Client: The target is a bacterial DUF5615 domain-containing protein: MLALYLDEDSMDQSLVAALRARGVDVITATEAGMLGRSDSEQLDYATGQGRMLYTFNRGDFYRLHTQYLTEGKSHRGIILAPQQRYSIGEQLRQILDLISVKTIEQMENNVEFIKG

The starting nanobody, numbered sequentially along its chain, is: QVQLVESGGGLVQAGGSLRLSCAASRSDVSLSNMGWYRQAPGKQRELVADIFEGGATYYADSVKGRFTIARDNAKNTAYLQMNSLKPEDTAVYYCNAQPPGSGSEELWGQGTQVTVSS

Structure prediction before any mutation:
Amino acid sequence: MLALYLDEDSMDQSLVAALRARGVDVITATEAGMLGRSDSEQLDYATGQGRMLYTFNRGDFYRLHTQYLTEGKSHRGIILAPQQRYSIGEQLRQILDLISVKTIEQMENNVEFIKG
Amino acid sequence: QVQLVESGGGLVQAGGSLRLSCAASRSDVSLSNMGWYRQAPGKQRELVADIFEGGATYYADSVKGRFTIARDNAKNTAYLQMNSLKPEDTAVYYCNAQPPGSGSEELWGQGTQVTVSS
């Protein structure tokens, strides 16, 4: 099963609890001691833990993704989510749908968007 | 501060076209991505299209092949060309953007109504 790292803005307490109740392996930026760290530090941390990074910061992480590909650096996947008025239940459903159809290999060095 | 101003919405017959524009109030502020969301009555706001600084694009499955997003970085403006419109495309369309290095900060326009009559 794919494991997640939720950055500072995406680590809603109810979402984390719901994901864990469904058996998803989640760590937050707070739990990892990564609050205030740069985007690259967080992506490298998540990568070192074998985790995909879940973020609302679509622009900065997409740019970082392209930079990593250009430099030959790797990551374990980035999930880009819109900061919409989604309920926690809808966010949960979208994340579960994604991880149910994607393998670790499919996510490595790739970006996936959460759909509406 | 930076504001997003949408234009180009309106009433159109099914099969018709509209072009939405979203202009940032300042051309001297870099935006990592610009995009469009829509919200129909009683529905959640959904991402329609997003375009990144380097030109990469994302489209929702429901609009692929019919909508095209583009940006003019010199004008800090995004455009959404909407072709082959369907009644299901009726919604308020919101421009969205993120400044670089701002974390998850998002800028939103006020919305423009698109109504597609059958």

Consultant: Every structure and outcome here comes from computational prediction, not from measurement.

Client: What happens with alanine in place of Pro100, in the nanobody's CDR3?

Consultant: The candidate is predicted to bind better and becomes the template. Both residues only graze the target's Asp60, and the binder's Ser32 loses its hydrogen bond to that aspartate, so the contacts don't explain the gain. Removing proline's rigid ring may let the loop settle more comfortably.

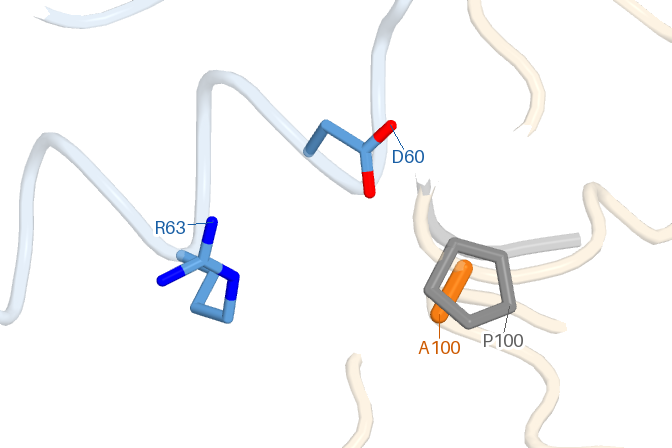
Alanine in place of Pro100 near Asp60 and Arg63, with the old side chain gray, the new one orange and target residues blue. Here and below, any dashes link polar atoms that lie close in one sampled model; the text counts only contacts that most of the models share.

Client: And tyrosine in place of Gly103, in the same loop?

Consultant: Predicted affinity decreases sharply, and the template stays. Gly103 hydrogen-bonds through its backbone to the target's Asn57, whereas the tyrosine version has no reliable placement on the target. The loop may need glycine's small size or flexibility here.

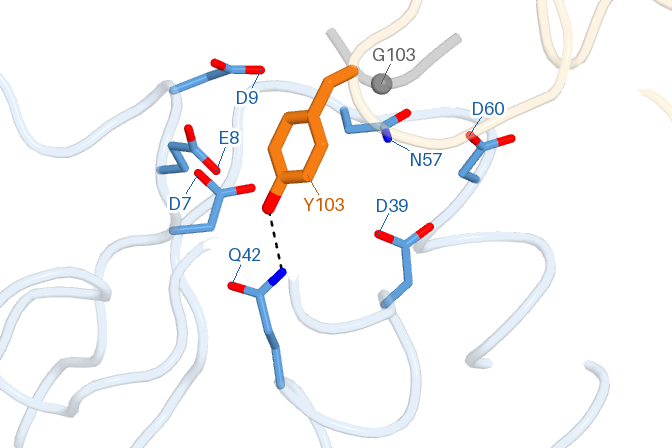
Tyrosine in place of Gly103, with target residues including Asp9, Asn57 and Asp60.

Client: What about tryptophan in place of Phe52 in CDR2, with arginine in place of Ala100?

Consultant: This candidate is far less likely to bind, by the model, and is dropped. Phe52 lies against the target's Arg58, Gly59, Tyr62 and Phe113, while Ala100 hardly reaches the target. No convincing complex emerges. A larger ring could crowd that patch, but either substitution may be responsible.

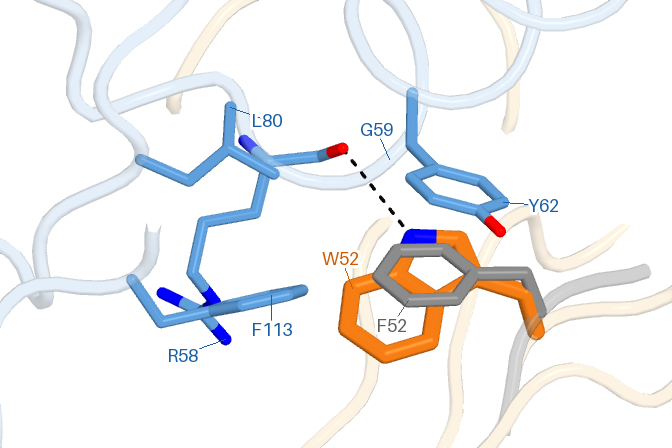
Tryptophan in place of Phe52, with the target's Arg58, Gly59, Tyr62, Leu80 and Phe113.

Client: Suppose we put arginine in place of Ser30 in CDR1 and glycine in place of Ser102 in CDR3?

Consultant: Predicted affinity increases, and both enter the template. Ser30 has no stable contact, and Arg30 sits near the target's Arg63, a normally unfavorable pairing of like charges. Position 102 just brushes the target's Asp60 either way. These contacts offer no explanation, and neither substitution can be credited alone.

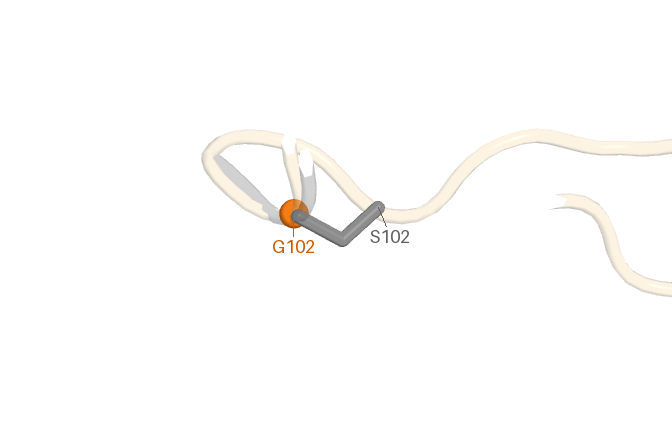
Glycine in place of Ser102, with no target residue close enough to be drawn.

Client: How about isoleucine in place of Gly101 and leucine in place of Gly103?

Consultant: The pair is predicted to bind much more weakly, so the glycines stay. In the template, Gly101 makes a backbone hydrogen bond to the target's Asp60, and Gly103 now only skims the target's Asn57 and Asp60. The candidate has no dependable pose, perhaps because greasy, branched side chains suit this polar surface poorly.

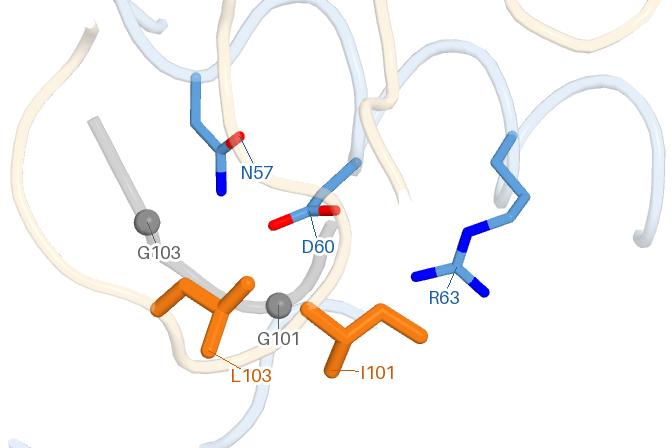
Isoleucine in place of Gly101 and leucine in place of Gly103, overlaid on the template's pose beside the target's Asn57, Asp60 and Arg63.

Client: What does threonine in place of Ser32 do in CDR1?

Consultant: It is predicted to bind worse, and serine is kept. Both rest on the target's Gly59, so no change of partner accounts for this. The extra methyl group may fit awkwardly so near the target's backbone.

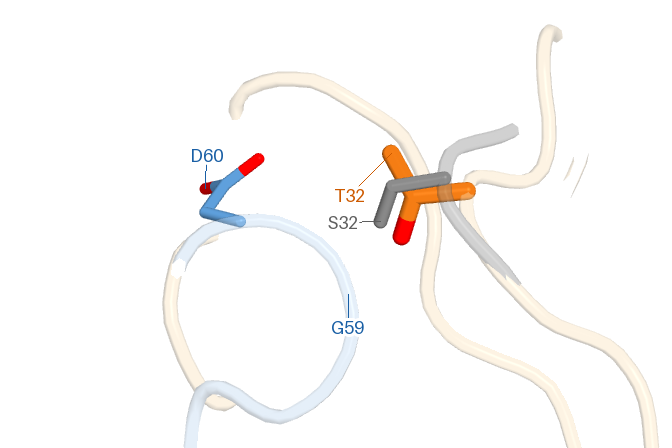
Threonine in place of Ser32, with the target's Gly59 and Asp60.

Client: In CDR2, what about leucine in place of Asp50 with tryptophan in place of Glu53?

Consultant: By the model, binding is much less likely, and the template is unchanged. Asp50 forms a salt bridge with the target's Arg58, and Glu53 lightly touches the target's Arg63. The candidate removes two negative charges near arginines, but without a credible pose we cannot tell whether charge or shape matters, or at which position.

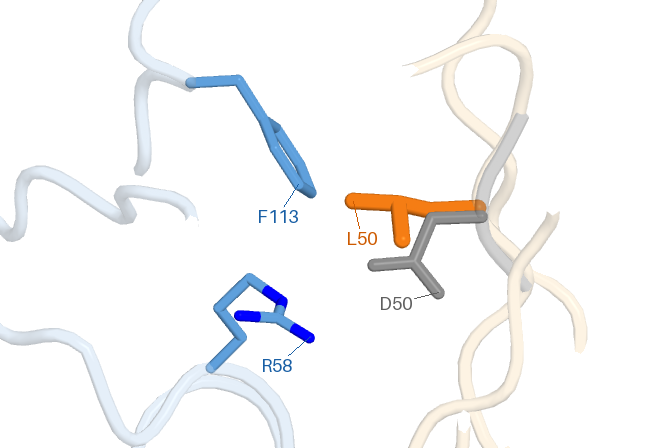
Leucine in place of Asp50, overlaid on the template's pose beside the target's Arg58 and Phe113.

Client: And tyrosine in place of Ser32, together with asparagine in place of Ser104 in CDR3?

Consultant: Predicted affinity decreases steeply, so neither is kept. Ser32 sits on the target's Gly59. Ser104 nestles against the target's Asp9 and Phe56, hydrogen-bonding to Asp9 and the backbone of Asn57. The candidate finds no clear placement, and larger side chains could plausibly disrupt either site.

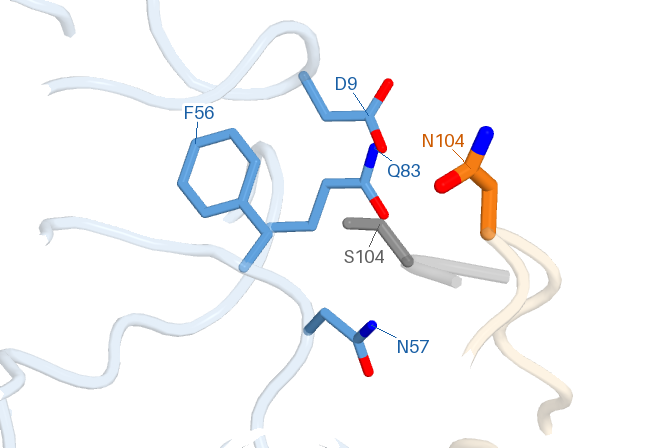
Asparagine in place of Ser104, overlaid on the template's pose beside the target's Asp9, Phe56, Asn57 and Gln83.

Client: What about methionine in place of both Phe52 and Glu53?

Consultant: That is predicted to bind far worse and is set aside. No trustworthy complex remains. Flexible methionine may not reproduce the flat ring's fit against the target's Tyr62 and Phe113, though losing the charge near the target's Arg63 could also contribute.

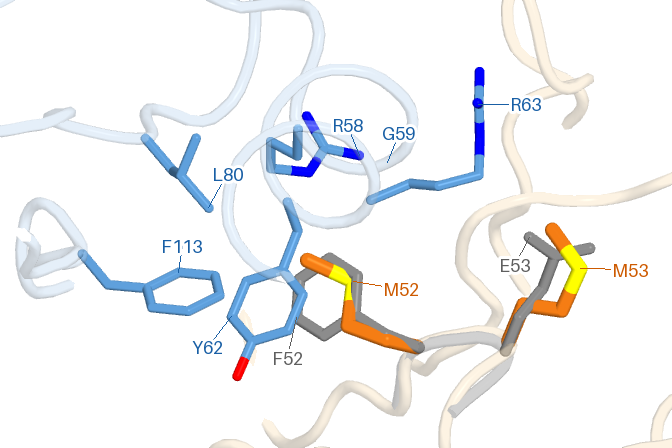
Methionine in place of Phe52 and Glu53, overlaid on the template's pose with target residues including Tyr62, Arg63 and Phe113.

Client: How does arginine in place of Asn33 in CDR1 fare, with tryptophan in place of Ala100?

Consultant: It is predicted to bind much more weakly, and the template stands. Asn33 rests on the target's Gly59, and Ala100 grazes the target's Asp60. The new pose is uncertain. Repulsion from the target's Arg58 or the tryptophan's bulk could be to blame.

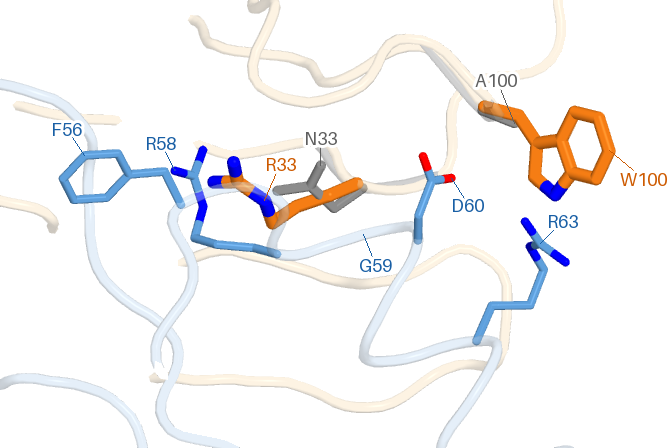
Arginine in place of Asn33 and tryptophan in place of Ala100, overlaid on the template's pose with target residues including Arg58, Gly59 and Asp60.

Client: And leucine in place of Phe52, alone?

Consultant: Predicted affinity decreases greatly, so phenylalanine stays. This single substitution is enough to leave no reliable pose. Leucine is hydrophobic too, which suggests that the patch around the target's Gly59, Tyr62 and Phe113 needs the ring's particular shape.

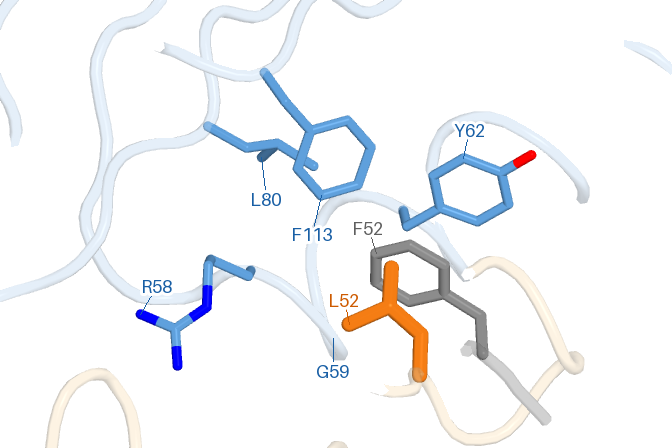
Leucine in place of Phe52, with the target's Arg58, Gly59, Tyr62, Leu80 and Phe113.

Client: What about leucine in place of both Tyr58 in CDR2 and Ser104?

Consultant: The model makes this candidate far less likely to bind, and it is discarded. The binder's Tyr58 leans on the target's Phe113, and Ser104 hydrogen-bonds to the target's Asp9 and Asn57. Leucine offers neither an aromatic ring nor a hydroxyl, and either loss might explain why no clear complex appears.

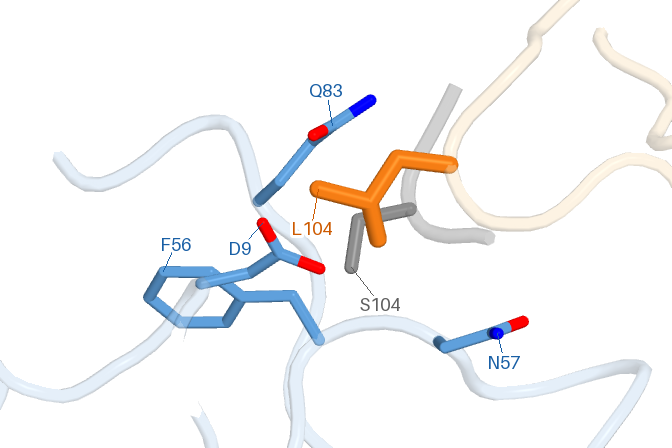
Leucine in place of Ser104, with the target's Asp9, Phe56, Asn57 and Gln83.

Client: Suppose we use tyrosine in place of Phe52 and aspartate in place of Gln98 in CDR3?

Consultant: They are predicted to bind far worse, leaving the template as it is. Gln98 lies along the target's Arg58 and hydrogen-bonds to the target's backbone at Phe56, Arg58 and Gly59. Aspartate is shorter and lacks the amide donor, while tyrosine adds a hydroxyl to Phe52's packing site. Either could underlie the absence of a dependable pose.

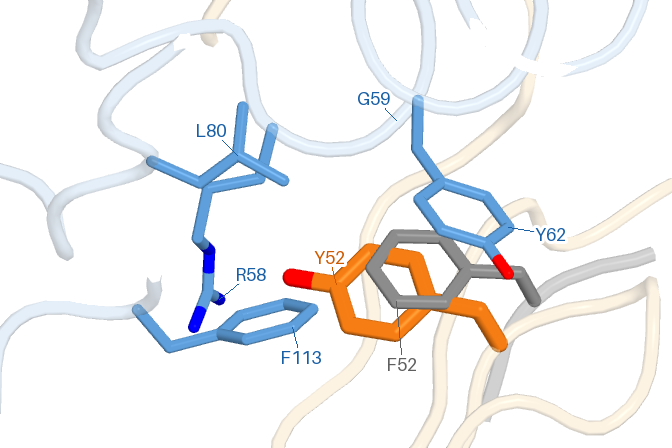
Tyrosine in place of Phe52, with the target's Arg58, Gly59, Tyr62, Leu80 and Phe113.

Client: And glutamine in place of Asn33, with glycine in place of Ala56 in CDR2?

Consultant: This candidate is predicted to bind more tightly and becomes the template. Both positions make lighter contact: Gln33 brushes the target's Arg58 and Gly59, and Gly56 only grazes the target's Tyr62, where alanine packed. The binder's Gln98 stops packing on that arginine, but Ser104 gains a backbone hydrogen bond to the target's Gln83. A small reseating may explain the gain, though the substitutions cannot be separated.

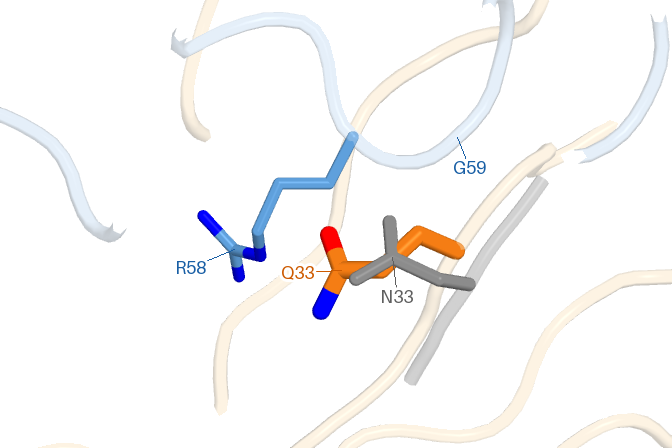
Glutamine in place of Asn33, with the target's Arg58 and Gly59.

Client: What does phenylalanine in place of Gly56 do?

Consultant: It is less likely to bind, by the model, so glycine remains. The ring adds packing against the target's Tyr62 and Phe113, but the binder's Ser104 loses its bond to the target's Gln83. Bulk here may shift the nanobody at a cost elsewhere.

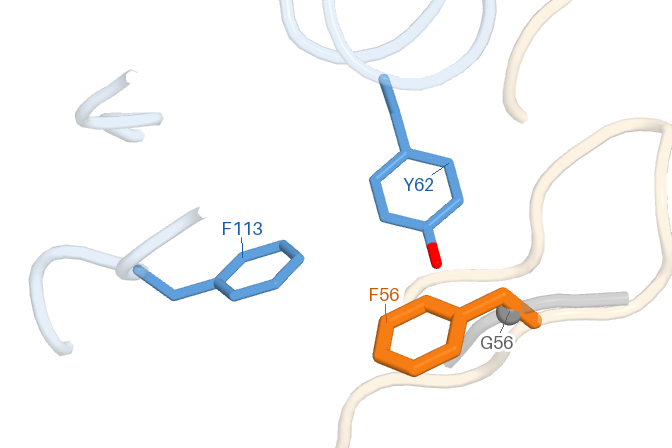
Phenylalanine in place of Gly56, with the target's Tyr62 and Phe113.

Client: And aspartate in place of Gln33?

Consultant: Predicted affinity decreases sharply, and glutamine is retained. Gln33 only lightly touches the target's Arg58 and Gly59, yet aspartate leaves no convincing pose. Despite the nearby arginine, this position appears to prefer a neutral amide.

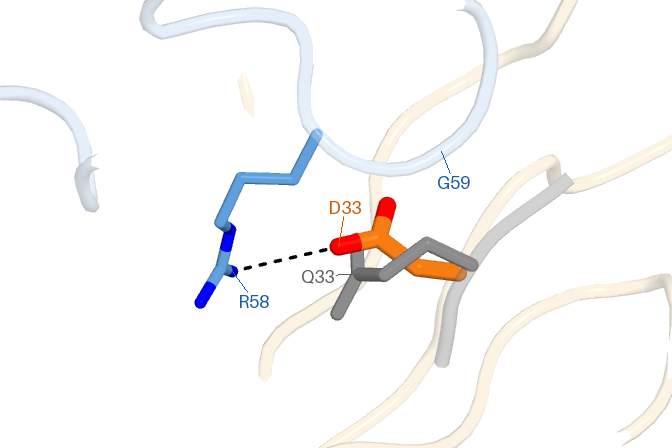
Aspartate in place of Gln33, with the target's Arg58 and Gly59.

Client: What about tryptophan in place of Asp50?

Consultant: It is predicted to bind more tightly and becomes the template. The salt bridge to the target's Arg58 gives way to packing against the target's Arg58, Ala81, Pro82 and Phe113. The binder's Gln33 now hydrogen-bonds to that arginine, Gln98 packs on it again, and Phe52 reaches the target's Leu80, although framework Tyr37 loses contact with the target's Pro82. The broad ring seems to more than repay the lost charge pair.

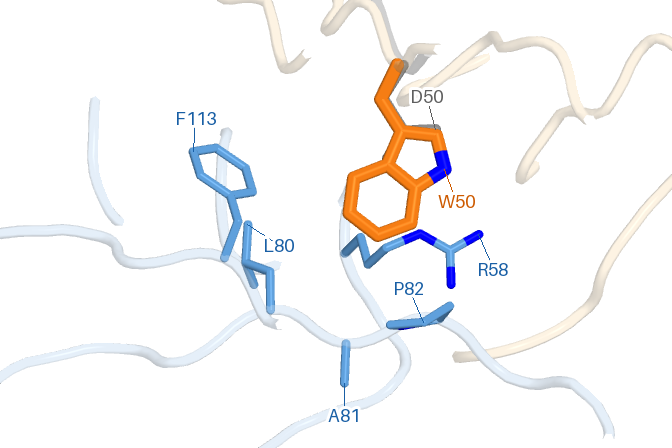
Tryptophan in place of Asp50, with the target's Arg58, Leu80, Ala81, Pro82 and Phe113.

Client: Which design is best overall?

Consultant: That one, which carries Arg30, Gln33, Trp50, Gly56, Ala100 and Gly102. It has a confidently modelled interface and is predicted to bind far better than the start: QVQLVESGGGLVQAGGSLRLSCAASRSDVRLSQMGWYRQAPGKQRELVAWIFEGGGTYYADSVKGRFTIARDNAKNTAYLQMNSLKPEDTAVYYCNAQPAGGGSEELWGQGTQVTVSS

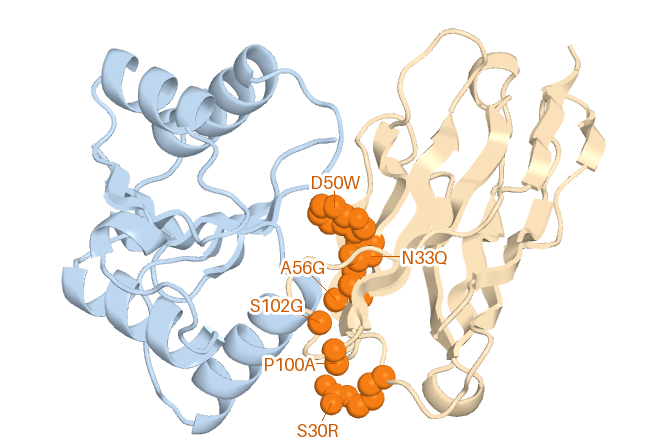
The whole final complex, with the target pale blue, the binder pale orange and side chains that differ from the start as orange spheres.

Client: So what does this target want from a binder?

Consultant: The predictions favor surrounding the target's Arg58 with aromatic and polar partners. The binder's Trp50 and Phe52 cover it and the neighboring hydrophobic patch, with Tyr58 also resting on the target's Phe113. The binder's Gln33 hydrogen-bonds to the arginine, Glu106 pairs with its charge, and Gln98 grips the target's backbone there. The binder's Ser104 supplies a small hydroxyl for the target's Asp9, while Glu53 and Asp61 form salt bridges with the target's Arg63 and Lys115.

The predictions also favor small residues at binder positions 32, 56 and 100 to 103. They argue against aspartate at 33, bulk at 56 or 103, and replacing Phe52 or Ser104, though the evidence on Ser104 comes only from paired substitutions.